Target, a copper-binding protein from Sphingosinicella humi: MRNLLALPLLLLAPAQPDWSQAQTLTVNLSNYDFDPERLQLQSGRPYRLHLVNTSSDGHNFAAPNFFRAATIAPGDRERVKKGKVEVHAGETADIRLVAPAAGEYKLHCSHFMHGPMGMKGKIVVQ

Starting binder, a nanobody: QVQLVESGGGLVQVGGSLRLSCVVSGSVSNIILVGWYRQAPGKRREMVADIFSDGRLDYAGSVKGRFTISRDNAKKTSYLQMNNVKPEDTGVYYCRLKSRRRYWGQGTQVTVSS

Predicted starting complex, target first:
């Protein structure tokens, strides 16, 4: 006697990377500067992008091609809006992600005139 | 060639004061700001204070009211007056000059002891 078990569709989230093993990359956002201005990641590895703004101005971490290509932790996706992460004056932001395919990805602050004043960087994935 | 040379670092007791200096040599056009960063052990450098070319000031919240940035344009020097220092102020202090590029000094150690 063959009874097919008609289970309801249980939508399981994909297995998450072990975020406890993610390497922390700290980037300071300051007046017209990213420090470091050149980030180096390895493709396929998990990271915690730790963004710190100790200045009295708002800044953002704008890297639309990088965030589009990266796998962002589901709990952190709401912090990435239109390819950028806003970091208010005196605050921090954390984004967990798996680094995308090897390549170079542009980084800038999209606040008015910050990019033209030299607030630019680069994300190098190897 | 542009060089930034810090001086004035050293050992200071909790609650004490210390004055850091940064002398800029060489020619730099279109200076936007001169500032001070610090790097505590095991942490990344972070902004402490900036003085903009138009005289505006910006301080990290953790030092506001205790530290004062100033400059002497004739001497091409910026200063960081550190008052009422705390253990968490321990670190290497770097002078920064921002124009189209950024320039860093070599750093000077500040150690706050009880």
């Amino acid at each position: 006697m063959r009874n097919l078990l008609a289970l309801p569709l249980l939508l399981l989230a994909p297995a998450q990377p072990d975020w406890s093993q993610a390497q922390t990359l700290t980037v300071n956002l300051s007046n017209y500067d990213f420090d470091p201005e050149r980030l180096q990641l390895q493709s396929g590895r998990p990271y915690r992008l730790h963004l710190v703004n100790t200045s009295s101005d708002g800044h953002n971490f704008a890297a639309p091609n990088f965030f589009r290509a990266a796998t962002i932790a589901p709990g952190d996706r709401e912090r990435v809006k239109k390819g950028k992460v806003e970091v208010h004056a005196g605050e921090t932001a954390d984004i967990r992600l798996v680094a995308p395919a090897a390549g170079e990805y542009k980084l800038h602050c999209s606040h008015f005139m910050h990019g033209p004043m030299g607030m630019k960087g680069k994300i190098v994935v190897q | 060639q542009v060089q930034l040379v810090e001086s004035g670092g050293g050992l200071v007791q909790v609650g004490g004061s210390l004055r850091l200096s940064c002398v800029v040599s060489g020619s730099v056009s279109n200076i936007i700001l001169v500032g001070w960063y610090r790097q505590a052990p095991g942490k990344r450098r972070e902004m402490v204070a900036d003085i903009f070319s138009d005289g505006r000031l910006d301080y990290a919240g953790s030092v506001k009211g205790r530290f004062t940035i100033s400059r002497d344009n004739a001497k091409k020097t910026s200063y960081l007056q550190m008052n009422n220092v705390k253990p968490e102020d321990t670190g290497v202090y770097y002078c920064r000059l921002k124009s189209r590029r950024r320039y860093w000094g070599q750093g000077t150690q500040v150690t706050v002891s009880s």

The site combines strand and loop residues of the target: polar S30 and N31, aromatic Y32 near the P116–G118 loop, an acidic patch of D33, D35 and E37, and the T54–D57 loop. The nanobody meets it with all three CDRs and part of its framework. Numbering is sequential along each chain, and residues are the binder's unless marked as the target's. All structures and outcomes here are computed predictions, not measurements.

## Mutant 1: R96V+R102N

Q: Which tag fits the predicted binding of R96V+R102N against the start: better, worse or tie?

A: Worse. In CDR3, R96 hydrogen-bonds to the backbone of target N31 and forms a salt bridge with target D33, while R102 pairs with target D33 and D35. The mutant cannot be placed reliably. Removing positive charge opposite an acidic patch is a plausible cause, and the start remains the running best.

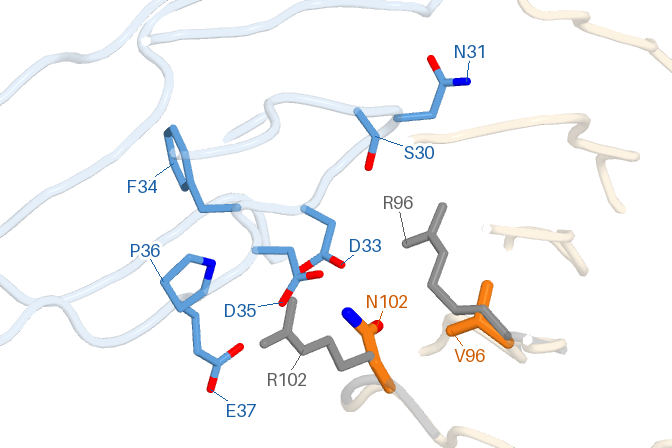
R96V+R102N overlaid on the earlier pose, with old side chains gray, new ones orange and target residues, including N31, D33 and D35, blue. These views use one predicted model apiece and draw its polar contacts as dashes; the description keeps to bonds found in a majority of the models.

## Mutant 2: K98V

Q: Could K98V boost affinity for the target?

A: Yes, it is predicted to, and it becomes the running best. In CDR3, K98 rests against target Y32 and hydrogen-bonds to the backbone of target Y32 and G118. Valine gives up those bonds but keeps the packing, and binder L33 joins it there. Elsewhere, R45 gains a salt bridge to target D33 as R96 loses one. A compact nonpolar group may suit the tyrosine better than a charged one.

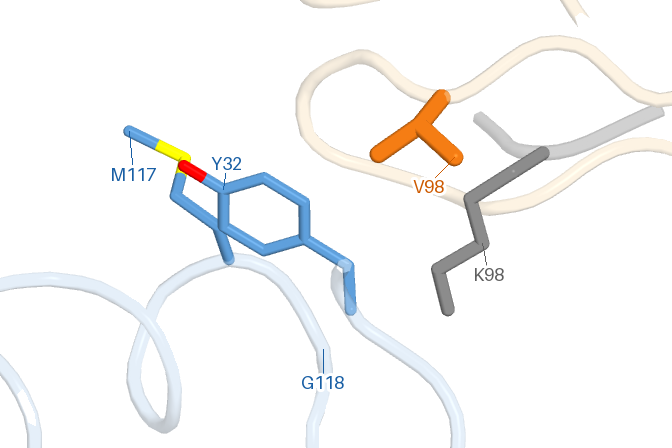
K98V beside target Y32, M117 and G118.

## Mutant 3: I32W

Q: Would I32W be preferred over the running best for engaging the target?

A: No, the running best is predicted to bind better. I32, in CDR1, lies against target Y32 and M117. Tryptophan yields no dependable binding geometry, perhaps because its broad ring fits poorly against both neighbors.

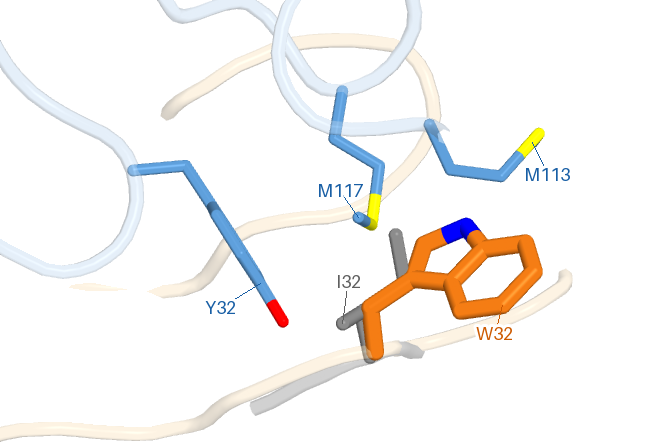
I32W with target Y32, M113 and M117.

## Mutant 4: R56G+R102K

Q: What does R56G+R102K do to the interaction?

A: It loosens the modelled interaction. R56, in CDR2, forms a salt bridge with target D57, and R102 now pairs with target D33 and E37. The mutant's placement is uncertain. Lysine keeps a charge and glycine does not, but this pair alone cannot show which swap is responsible.

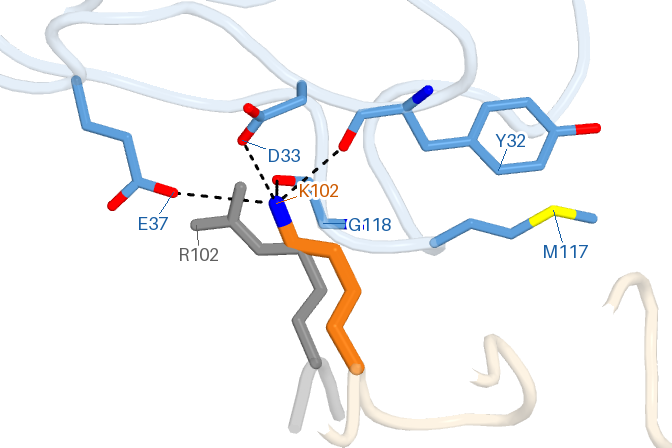
R102K among target Y32, D33, E37, M117 and G118.

## Mutant 5: R96L+V98I

Q: If R96L+V98I were the only difference from the running best, would binding remain the same?

A: No, predicted binding falls sharply. Leucine cannot make the hydrogen bond from R96 to the backbone of target N31, and isoleucine adds bulk where V98 meets target Y32. Either could matter, and no trustworthy pose emerges to help decide.

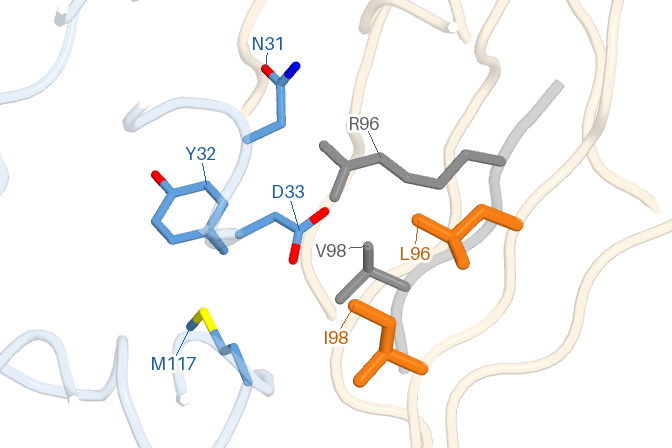
R96L+V98I near target N31, Y32, D33 and M117.

## Mutant 6: F52N+R96Y

Q: Is F52N+R96Y better than, worse than or tied with the running best?

A: Worse, by prediction. F52, in CDR2, leans on target N31, whose backbone R96 also holds. The mutant has no well-defined pose. Both swaps may disturb the grip on that asparagine, one by removing a ring and the other by replacing a flexible, charged donor.

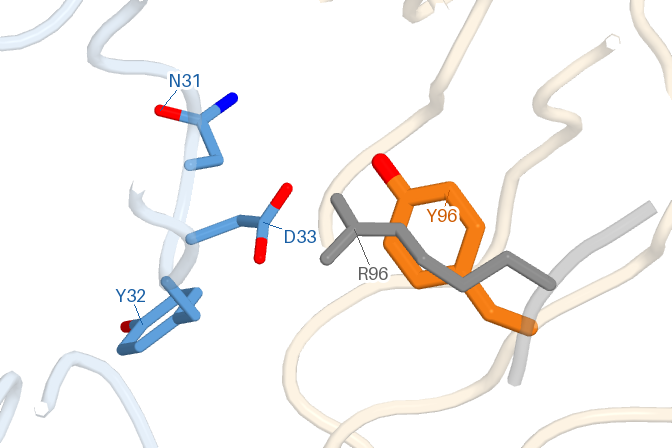
R96Y next to target N31, Y32 and D33.

## Mutant 7: I32M+D58E

Q: Could I32M+D58E strengthen binding?

A: No, it is expected to weaken binding greatly. D58, in CDR2, hydrogen-bonds to target N31 and S56 and sits against target S55. Glutamate keeps the charge but may overreach those partners, while methionine puts a more flexible chain by target Y32 and M117. The new contacts cannot be modelled with confidence.

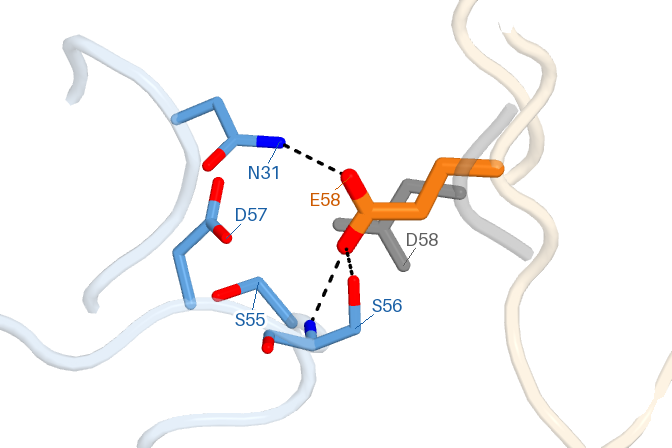
D58E with target N31, S55, S56 and D57.

## Mutant 8: D58R

Q: Would D58R engage the target better than the running best?

A: No, its computed binding is far worse. A positive charge might look attractive with target D57 nearby, yet no reliable pose results. Arginine is long and donates hydrogen bonds, so it probably cannot replace a short acceptor beside target N31 and S56.

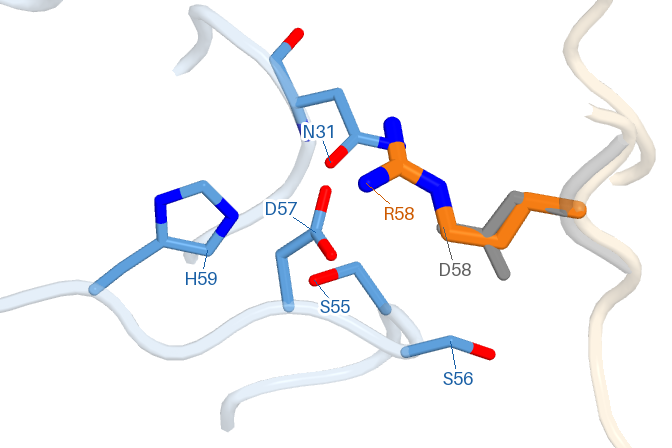
D58R overlaid on the earlier pose, near target N31, S55, S56, D57 and H59.

## Mutant 9: F52E

Q: How does F52E affect the interaction?

A: It loosens the predicted interaction severely. The ring that covers target N31 gives way to a carboxylate, and the binder's position becomes uncertain. Lost packing may be compounded by extra negative charge in a region already holding binder D50 and D58.

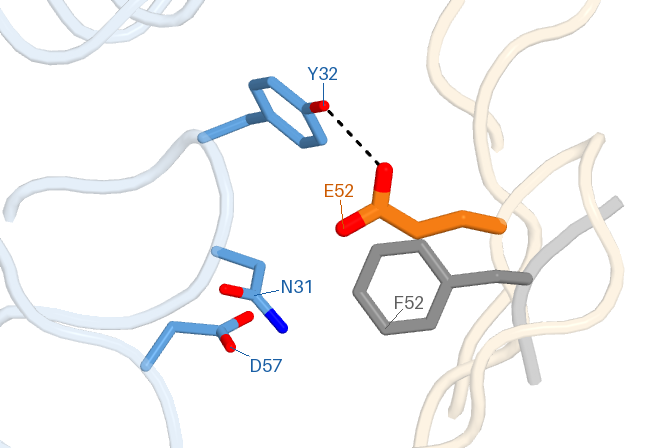
F52E beside target N31, Y32 and D57.

## Mutant 10: D58Q

Q: With D58Q as the only change, would binding stay level?

A: No, modelled binding drops steeply. Glutamine can hydrogen-bond, but it is neutral and longer than aspartate, and no convincing complex forms. Glutamate, arginine and glutamine all add length, which suggests that the bonds to target N31 and S56 need aspartate's short reach.

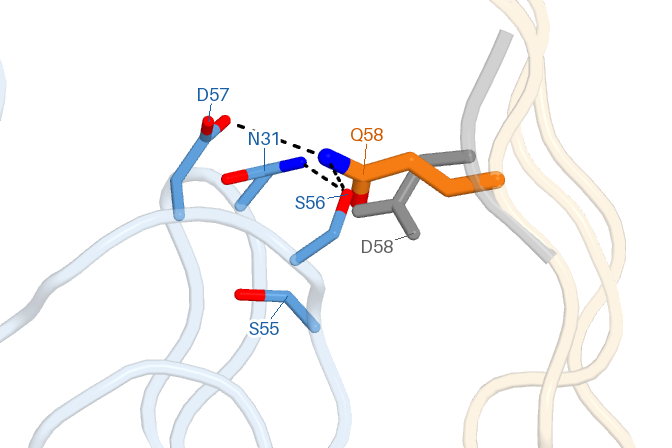
D58Q facing target N31, S55, S56 and D57.

## Mutant 11: R102K

Q: Which tag does R102K alone earn: better, worse or tie?

A: Better in predicted binding, so it joins K98V in the running best. Lysine keeps the salt bridges to target D33 and E37 and adds hydrogen bonds to the backbone of target Y32 and G118. Its compact tip may fit more easily among these partners. This also points to R56G as the liability in mutant 4.

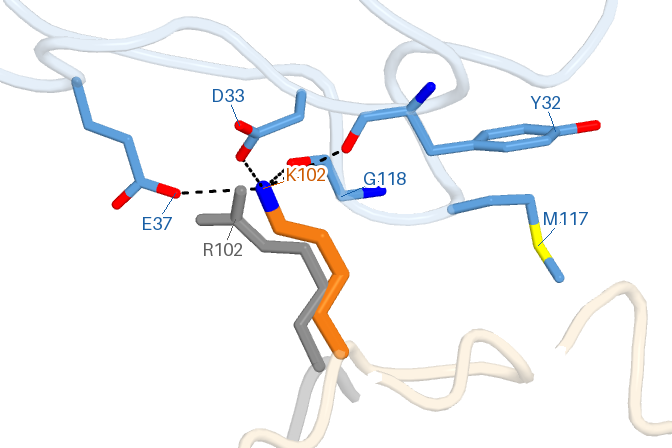
R102K with target Y32, D33, E37, M117 and G118.

## Mutant 12: I32W+S99G

Q: Could I32W+S99G raise affinity?

A: No, predicted affinity goes down. W32 still meets target M117 but loses isoleucine's contact with target Y32. Position 99, in CDR3, only grazes target M117 before and after. The lost packing fits the earlier I32W result, although glycine may contribute too.

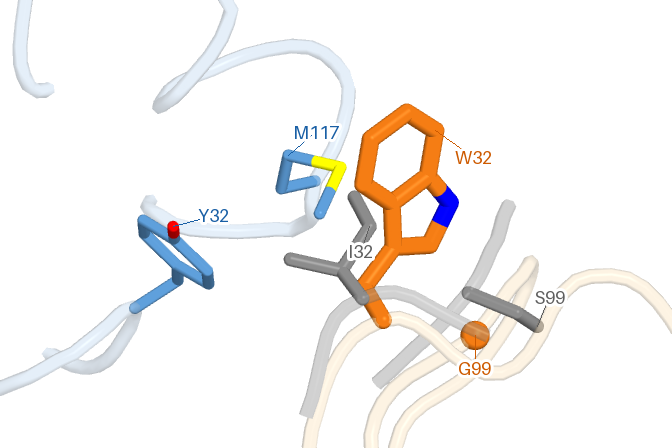
I32W+S99G near target Y32 and M117.

## Mutant 13: R96K+R100V

Q: Would R96K+R100V be preferred over the running best?

A: Yes, it is predicted to bind better, and both swaps carry forward. K96 keeps the bond to the backbone of target N31, while V100 in CDR3, like the arginine before it, just brushes target P116 and M117. The gains appear elsewhere: framework Y37 and W104 settle against target D33, and K102 forms a backbone-to-backbone hydrogen bond with target M117. Smaller side chains may let the loop seat more closely, but neither swap can take sole credit.

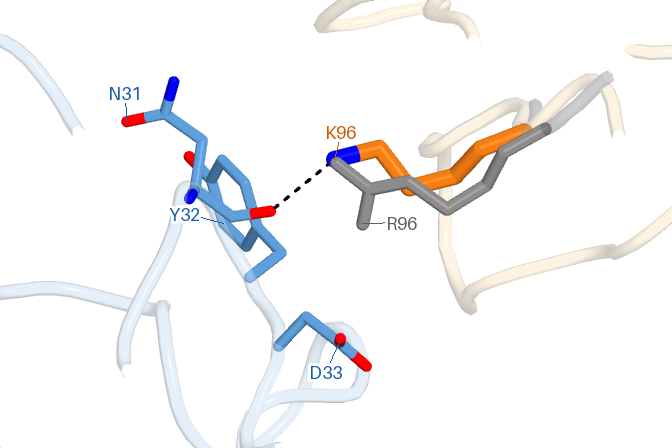
R96K beside target N31, Y32 and D33.

## Mutant 14: K96T+S99G

Q: What does K96T+S99G do to the interaction?

A: It greatly loosens the computed interaction. T96 makes no lasting target contact, and position 99 stays marginal. K102 picks up a bond to the backbone of target N31 but loses its salt bridges to target D33 and E37 and its bond to target Y32. Threonine may be too short, leaving a vacancy that draws K102 away, though S99G is not ruled out.

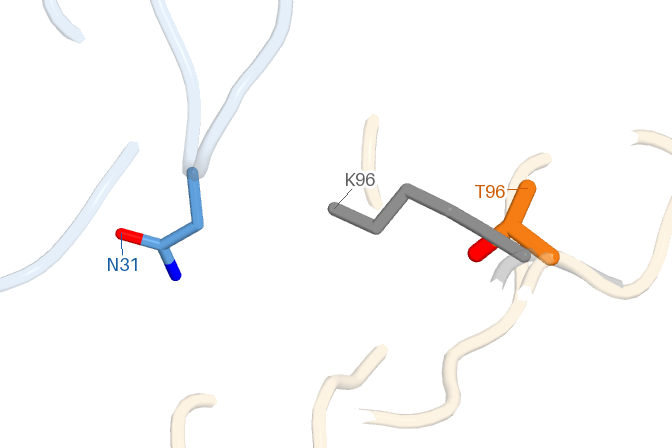
K96T and target N31.

## Mutant 15: V100T+R101L

Q: If only V100T+R101L were added to the running best, would binding hold steady?

A: No, it is expected to decrease. Both CDR3 positions only skim the target's P116–G118 loop before and after, so their own contacts do not explain this. The effect may be indirect: R44 loses a salt bridge to target D35, and K102 loses its backbone bond to target M117.

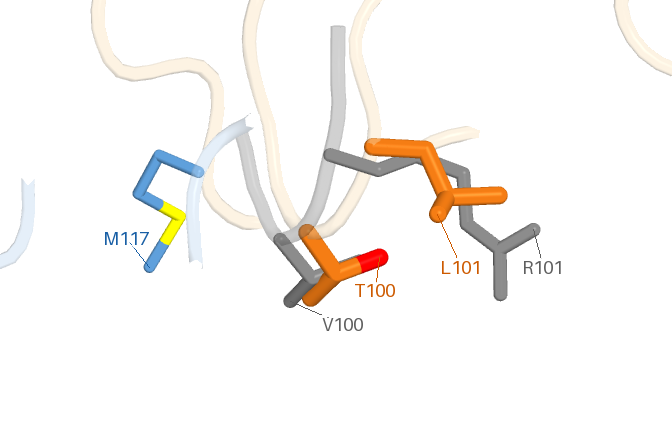
V100T+R101L near target M117.

## Mutant 16: R101S+K102R

Q: Does R101S+K102R rate as better, worse or a tie?

A: Worse, by a wide predicted margin. S101 loses arginine's faint contact with target M117. R102 keeps both salt bridges but lacks lysine's hydrogen bonds to target G118 and M117. Although V98 gains packing against target M117, Y37 leaves target D33, and binder D50 and D58 both lose their bonds to target N31. The disturbance seems to spread well beyond CDR3.

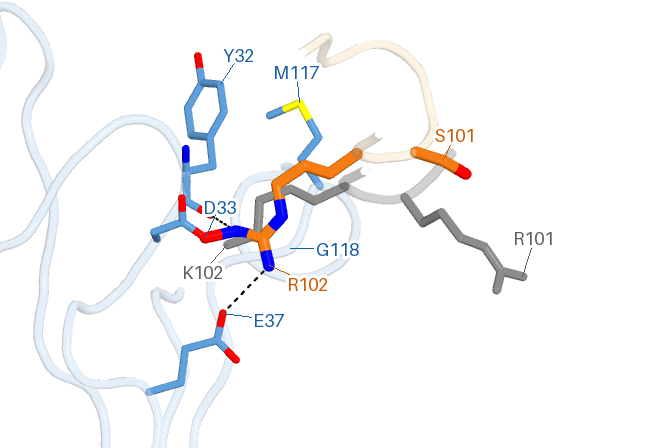
R101S+K102R among target Y32, D33, E37, M117 and G118.

## Mutant 17: K102R

Q: Could K102R by itself boost binding?

A: No, it reduces predicted binding. Arginine makes the same contacts as lysine here, and only the salt bridge from R44 to target D35 disappears, so local contacts explain little. The loss is smaller than in mutant 16, suggesting that R101S adds to the cost there.

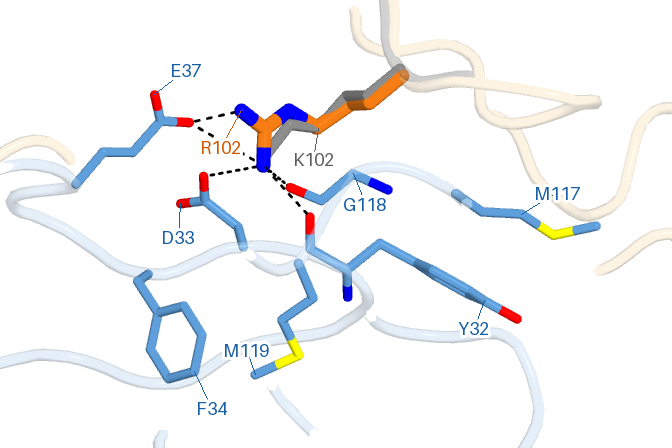
K102R with target Y32, D33, E37, M117 and G118.

## The overall best

The best design is mutant 13, which carries R96K+K98V+R100V+R102K. It is predicted to bind far better than the start, with moderate confidence in the modelled interface.

Its sequence: QVQLVESGGGLVQVGGSLRLSCVVSGSVSNIILVGWYRQAPGKRREMVADIFSDGRLDYAGSVKGRFTISRDNAKKTSYLQMNNVKPEDTGVYYCKLVSVRKYWGQGTQVTVSS

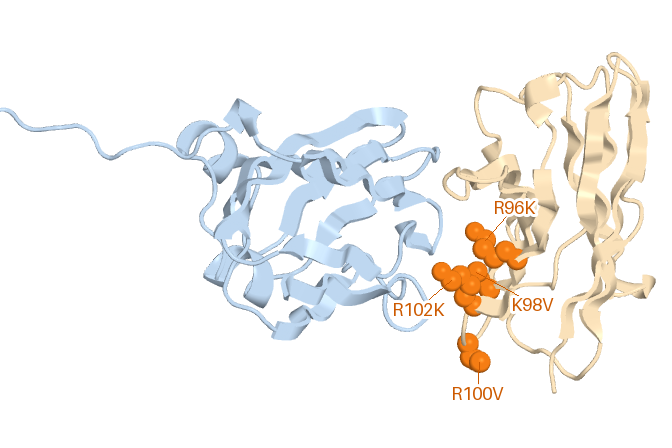
The whole final complex, with the target pale blue, the binder pale orange and side chains that differ from the start as orange spheres.

## What this target wants

In CDR3, the predictions favor lysine at 102, where it reaches target D33 and E37 and the nearby backbone, and small, nonpolar valine at 98 against target Y32. At 96 they favor a long, positive donor for the backbone of target N31, although every swap there comes paired with another. Valine at 100 is supported only together with K96.

In CDR1 and CDR2, they favor the starting residues: branched I32 against target Y32 and M117, aromatic F52 on target N31, positive R56 opposite target D57, and short, acidic D58 bonded to target N31 and S56. Framework Y37, R44, R45 and W104 also meet the acidic patch, but are untested.

The predictions argue against longer side chains at 58, glutamate at 52, tryptophan at 32, arginine at 102 and, less directly, removing the charge at 56 or 96. They also suggest keeping S99 and R101: these hardly reach the target, yet every mutant that changes either is predicted to bind less well.